# Side-chain swaps in a minibinder against a bacterial CENP-V/GFA domain-containing protein

The starting design is a helical minibinder of 66 residues that lays its second helix across a bacterial CENP-V/GFA domain-containing protein.

Target sequence: MSKQMKLTGRCLCGAVKFVGTANEPKVAACHCDMCRRWSSGPYFEVSCEDVVFDGEDSIAKFRSSDWAERGFCKKCGSNLFYHLFESSELQMAAGLLDDQSELHLSLQVFVDRKPPFYTLANATKTMTAAEVYAAYAQPPE

Starting binder sequence: GEPLTPEERALVRRVYERFVENLKKAKGEDQRQDAGRYILLILRKHPKLFRRPAAREFLRELLAAQ

Predicted complex (target, then binder):
Amino acid sequence: MSKQMKLTGRCLCGAVKFVGTANEPKVAACHCDMCRRWSSGPYFEVSCEDVVFDGEDSIAKFRSSDWAERGFCKKCGSNLFYHLFESSELQMAAGLLDDQSELHLSLQVFVDRKPPFYTLANATKTMTAAEVYAAYAQPPE
Amino acid sequence: GEPLTPEERALVRRVYERFVENLKKAKGEDQRQDAGRYILLILRKHPKLFRRPAAREFLRELLAAQ
Repeated sequence: MSKQMKLTGRCLCGAVKFVGTANEPKVAACHCDMCRRWSSGPYFEVSCEDVVFDGEDSIAKFRSSDWAERGFCKKCGSNLFYHLFESSELQMAAGLLDDQSELHLSLQVFVDRKPPFYTLANATKTMTAAEVYAAYAQPPE
Repeated sequence: GEPLTPEERALVRRVYERFVENLKKAKGEDQRQDAGRYILLILRKHPKLFRRPAAREFLRELLAAQ
């Protein structure tokens, strides 16, 4: 069941603001090596379409792979988004959102890369690196 | 199952080929993980297609041709 939401948010200093649309009020946590180095923890993301920024001059981008980039505020350093170039969606940092009350953590990926010093208490679907590759060649559970 | 349309087959082939290309280009373990994230995000946009046995069979054909 899809529950589409309009979302607003901003970076820490307010130089970058955005509005966008999430098709579902779901948060995913990525525990991969790159996300943990970037975020000092998992990257909590919400898939958003039709994102419009205010303060675009304050957005810096880092091309982290040939197929994707990560955006951040050049004034305060807030992580803003992960963008797969082939997709019109942005994976917005969940912490930027003005109202997080309807969001649910529903998925954790690369859980085999998560260090032992933390565990998320939420009961969620989890996927290891191997499962991320294989699960989409097979039916989801 | 129902056979894939030509458009569906082209999509499956394009996604698989890009995934393999990204893995070949990955510089280090962190980018190999990120190539997996690529497939996760793209397949999520077409979940009913990529769950179908016909799509899995076609992916198997593509793997065998490699």

On helix 2, binder Gln33, Asp34 and Arg37 make polar contacts, while Tyr38, Leu40, Leu41, Ile42 and Leu43 meet largely nonpolar surface. Helices 1 and 3 add flanking contacts. All structures and changes in binding are computed from modelled interfaces, not measured. Each candidate applies swaps to the binder that is the running best, initially the starting design, and is compared with it.

## Q33D/D34L

The predicted effect of Q33D/D34L is strongly negative. Binder Gln33 originally hydrogen-bonds to target Asp33, while binder Asp34 hydrogen-bonds to target Ser65, Trp67 and Tyr82 and forms a salt bridge with target Arg70. The candidate cannot be placed reliably. Charge repulsion at position 33 and lost polar bonds at position 34 are both plausible causes.

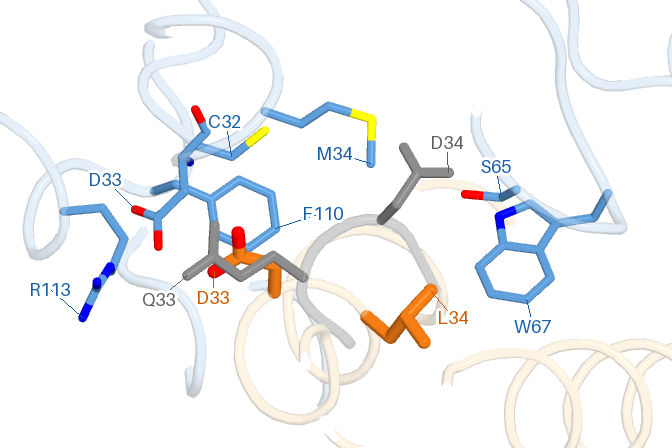
Q33D/D34L is overlaid on the earlier pose near target Asp33, Ser65 and Trp67, with old side chains gray, new ones orange and target residues blue. Throughout, dashed lines are the polar contacts of just the one model drawn; the discussion ignores those that don't recur across predictions.

## D34F

D34F gives a far poorer predicted binder, again with no dependable placement. Phenylalanine is bulky and cannot reproduce the carboxylate's hydrogen bonds or salt bridge, which suggests that this polar network anchors helix 2.

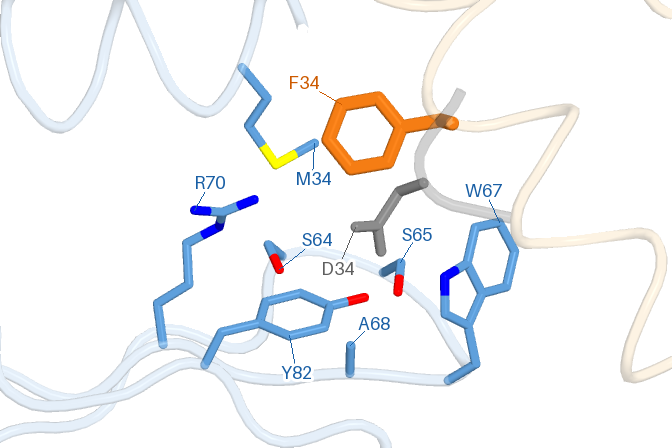
D34F is shown among target Ser65, Trp67, Arg70 and Tyr82.

## L63A

L63A, in helix 3, has a positive predicted effect and becomes the running best. The leucine only grazes target Tyr133, and the alanine is similarly marginal against target Gln138. Binder Ile39, however, gains contact with target Tyr136, so the smaller side chain may let neighbouring surfaces settle together.

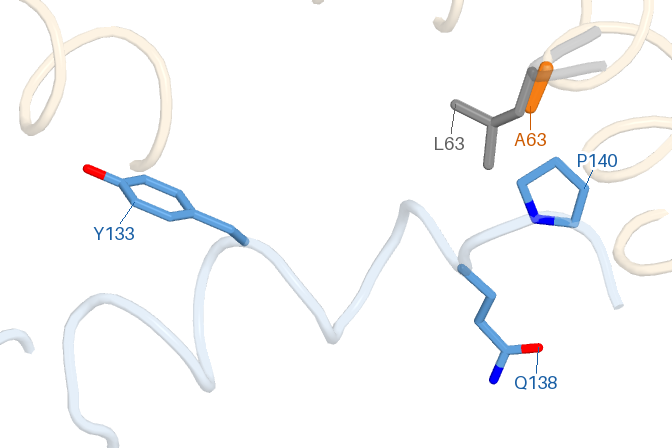
L63A appears with target Tyr133, Gln138 and Pro140.

## L43R

With L43R, predicted binding is essentially unchanged, and the swap is not kept. Binder Leu43 rests against target Ala135 and Tyr136, and arginine retains the latter contact. Binder Gln31 gains contact with target Trp67, while binder Asp34 loses its backbone hydrogen bond to that residue, changes that may offset each other.

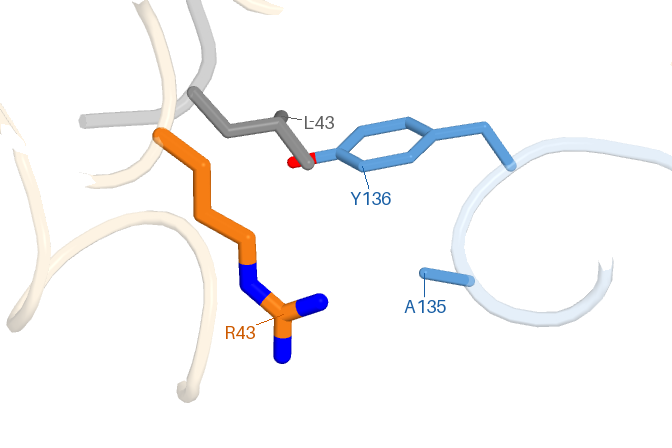
L43R is drawn beside target Ala135 and Tyr136.

## R37H/L43R

The predicted effect of R37H/L43R is neutral, so the running best stands. Binder His37 replaces the salt bridge to target Glu45 with a hydrogen bond and stays against target Tyr82. Binder Arg43 hydrogen-bonds to target Tyr136 but approaches the like charge of target Lys125, which may cancel any benefit.

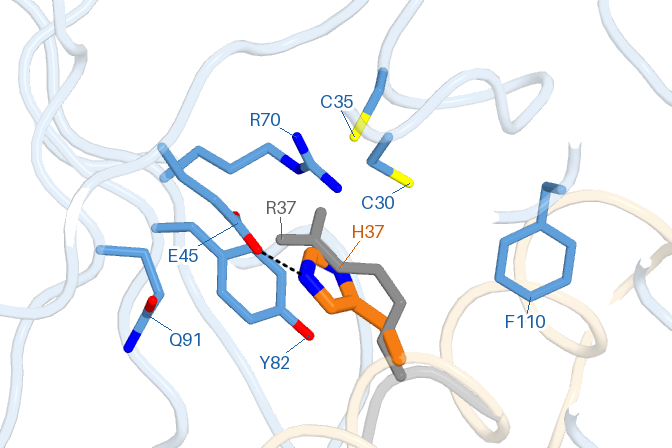
R37H is shown with target Cys30, Glu45, Arg70 and Tyr82.

## D34N

D34N yields a poorer predicted binder. Asparagine has nearly the shape of aspartate and keeps hydrogen bonds to target Trp67 and Tyr82, but loses the bond to target Ser65 and the salt bridge to target Arg70. A penalty for so conservative a swap suggests that the negative charge itself matters.

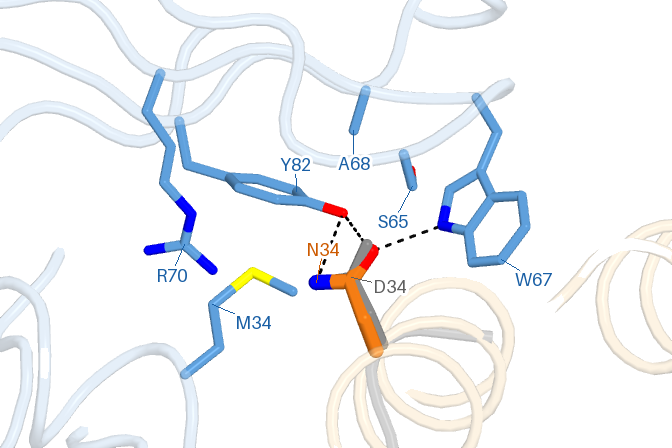
D34N is seen among target Ser65, Trp67, Arg70 and Tyr82.

## R37M

R37M is a comparable predicted binder and is not retained. Methionine gives up the salt bridge to target Glu45 and contacts with target Cys30 and Tyr82, leaning instead on target Phe110. It also removes a positive charge near target Arg70, so relief from repulsion may balance the lost attraction.

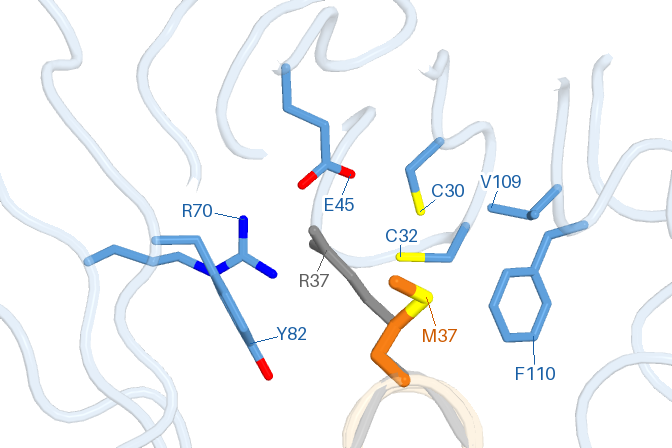
R37M appears with target Glu45, Arg70, Tyr82 and Phe110.

## V15M

V15M, in helix 1, has a neutral predicted effect and is set aside. Binder Val15 makes no lasting target contact, whereas the longer methionine reaches target Tyr136. Binder Ile42 meanwhile loses contact with target Leu84, apparently an even trade in nonpolar packing.

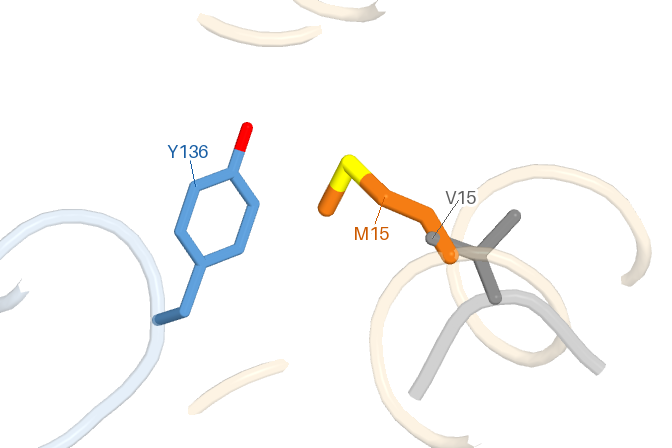
V15M is drawn beside target Tyr136.

## R44K

R44K leaves predicted binding about where it was, and arginine stays. Binder Arg44, on helix 2, hydrogen-bonds to target Ser47, while lysine keeps the charge but finds no consistent partner. That hydrogen bond therefore seems to contribute little.

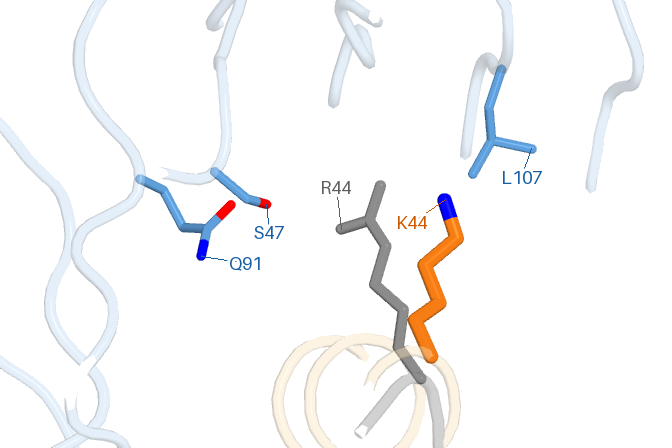
R44K is shown with target Ser47, Gln91 and Leu107.

## Y16F/I39W

Y16F/I39W is a better predicted binder, and both swaps enter the running best. On helix 1, Phe16 gives up the tyrosine's contact with target Tyr136. On helix 2, Trp39 keeps the isoleucine's contact with that residue, adds packing against target Tyr133 and hydrogen-bonds to the target backbone at Val132 and Tyr133. Binder Lys45 also gains a hydrogen bond to target Ser88. The indole's broad face and hydrogen-bond donor could explain the gain, but neither swap is tested alone.

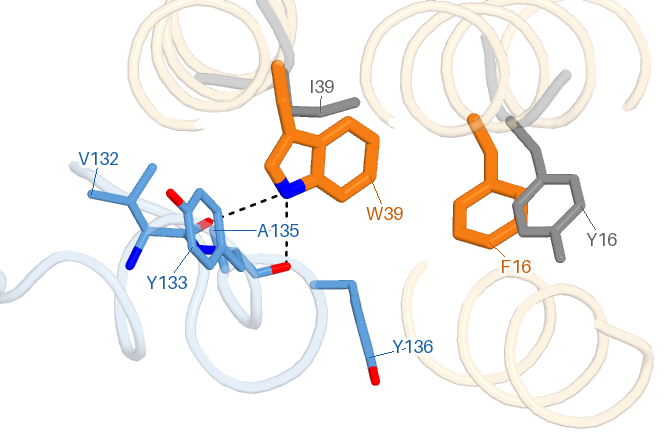
Y16F/I39W appears with target Val132, Tyr133, Ala135 and Tyr136.

## N22L/R51A

For N22L/R51A the predicted effect is negligible, and neither swap is kept. Binder Leu22, on helix 1, lies against target Trp67 as the asparagine does. Binder Ala51 loses the arginine's hydrogen bond to the backbone of target Pro140 and its contact with target Glu141. Some contacts with target Glu86 also disappear, and the contacts do not explain why these losses are tolerated.

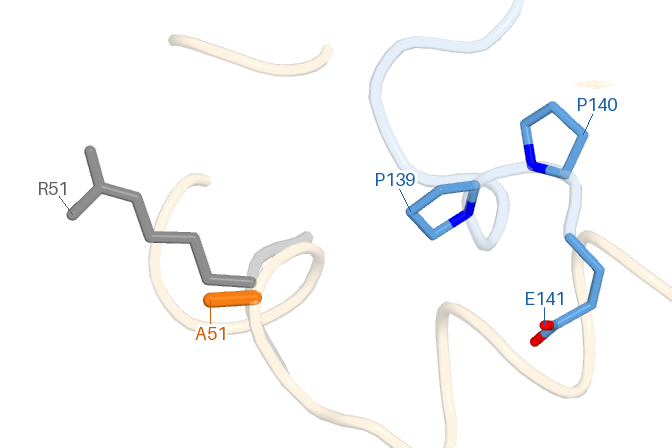
R51A is shown near target Pro139, Pro140 and Glu141.

## A26V

A26V, in the loop between helices 1 and 2, has a negative predicted effect. Both side chains merely brush target Trp67, so local contacts offer no explanation. Elsewhere, binder Phe19 parts from target Tyr133, and binder Trp39 and Lys45 lose hydrogen bonds to target Val132 and Ser88, respectively. The branched valine may alter the loop and shift the helices.

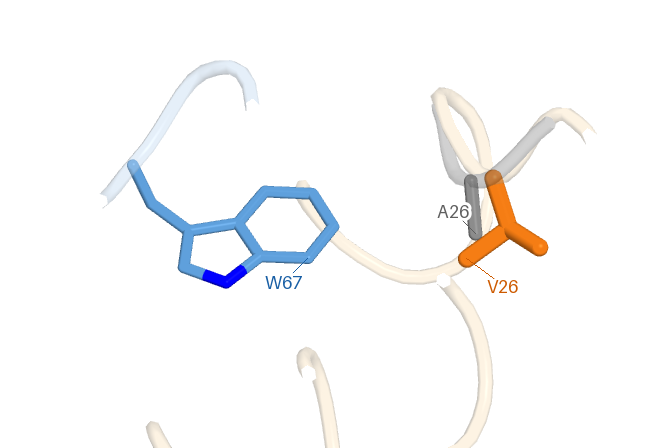
A26V is drawn beside target Trp67.

## F19Y/P47R

The predicted effect of F19Y/P47R is positive, making this candidate the running best. Where binder Phe19 on helix 1 rests against target Tyr133, tyrosine, with its added hydroxyl, hydrogen-bonds to that residue's backbone. Binder Arg32, Arg37 and Tyr38 gain contacts with target Tyr133, Cys35 and Trp67, respectively, while binder Trp39 loses its hold on target Val132 and Tyr133. Position 47 has no persistent target contact before or after, although replacing proline could steady helix 2. Either swap, or both, may be responsible.

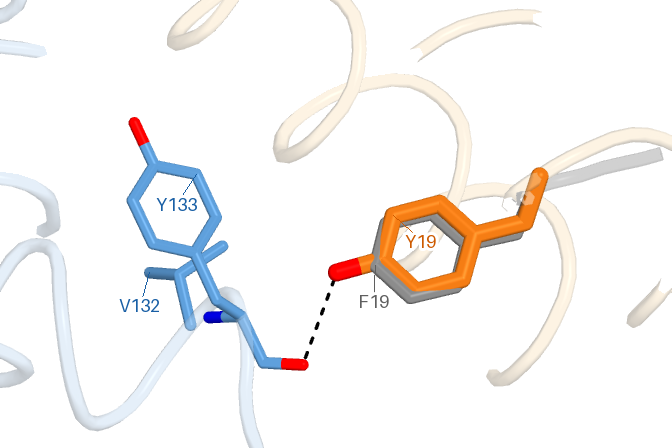
F19Y is shown with target Val132 and Tyr133.

## R37H/Y38W

R37H/Y38W is a similar predicted binder and is not carried forward. Binder His37 again hydrogen-bonds to target Glu45 in place of the salt bridge. Binder Trp38 loses the tyrosine's interactions with target Glu86 but still covers target Trp67 and Leu84, suggesting that aromatic packing suffices here.

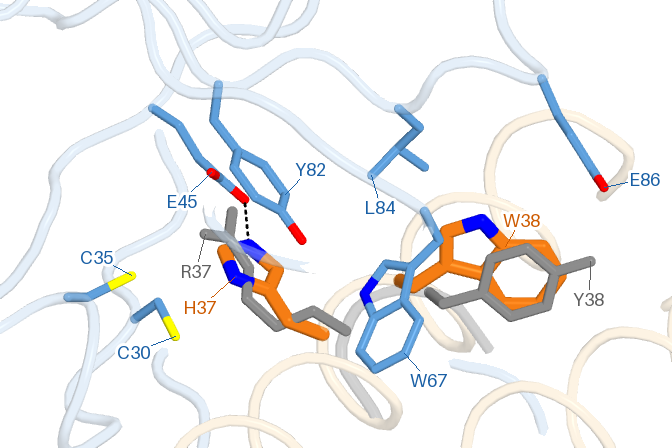
R37H/Y38W appears among target Glu45, Trp67, Leu84 and Glu86.

## D34K/L40E

D34K/L40E has a large negative predicted effect, and no reliable complex emerges. Lysine reverses the charge that pairs with target Arg70, while glutamate replaces a leucine nestled among target Val109, Met127, Val132 and Pro140. Both look chemically mismatched, though this candidate cannot separate their costs.

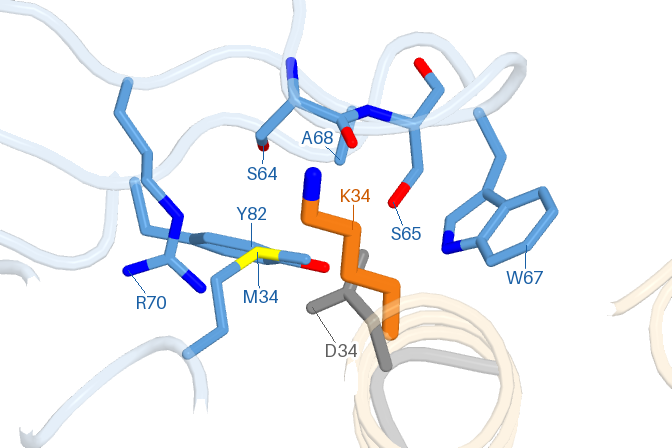
D34K is overlaid on the earlier pose near target Ser65, Trp67, Arg70 and Tyr82.

## L40E/L43Y

L40E/L43Y makes a poorer predicted binder. Binder Glu40 keeps contact with target Val109 but loses target Met127, Val132 and Pro140, and binder Tyr43 only skims target Ala135, against which the leucine sits. A carboxylate in a nonpolar patch is a likely cost, although the tyrosine may contribute.

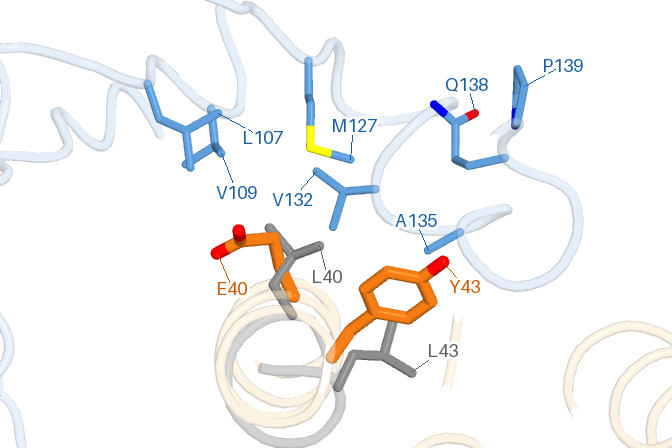
L40E/L43Y is shown with target Val109, Met127, Val132 and Ala135.

## The final design and the target's preferences

The overall best is Y16F/F19Y/I39W/P47R/L63A, a far better predicted binder than the starting design, with a confidently modelled interface.

Final binder sequence: GEPLTPEERALVRRVFERYVENLKKAKGEDQRQDAGRYWLLILRKHRKLFRRPAAREFLRELAAAQ

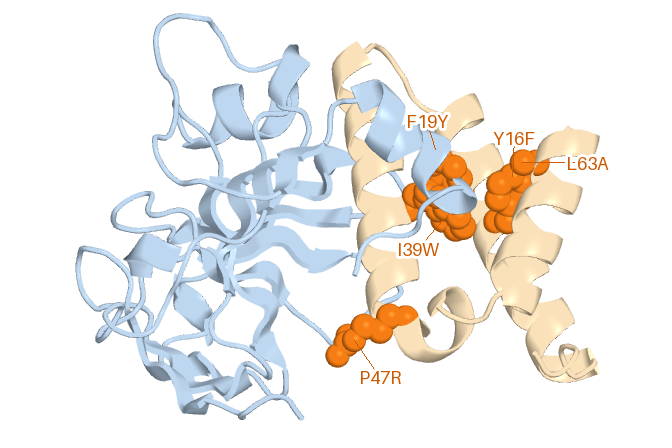
The final complex shows the target in pale blue and the binder in pale orange, with side chains that differ from the start as orange spheres.

The predictions favor an interface carried by helix 2, with aspartate at binder position 34 facing target Ser65, Trp67, Arg70 and Tyr82. Beside it, binder Gln33 bonds to target Asp33, binder Leu40 fills the patch around target Val109 and Met127, and an aromatic residue at position 38 covers target Leu84 together with binder Leu41 and Ile42. These supporting roles rest on contacts or paired swaps.

Around target Tyr133 and Tyr136, the predictions favor a small alanine at binder position 63, tryptophan at 39 when paired with Phe16, and tyrosine at 19 when paired with Arg47. Binder position 37 tolerates arginine, histidine or methionine, while 43 accepts arginine and 44 lysine. The changes to avoid are any that remove the negative charge at 34, valine at loop position 26 and, less certainly, an acidic side chain at 33 or 40.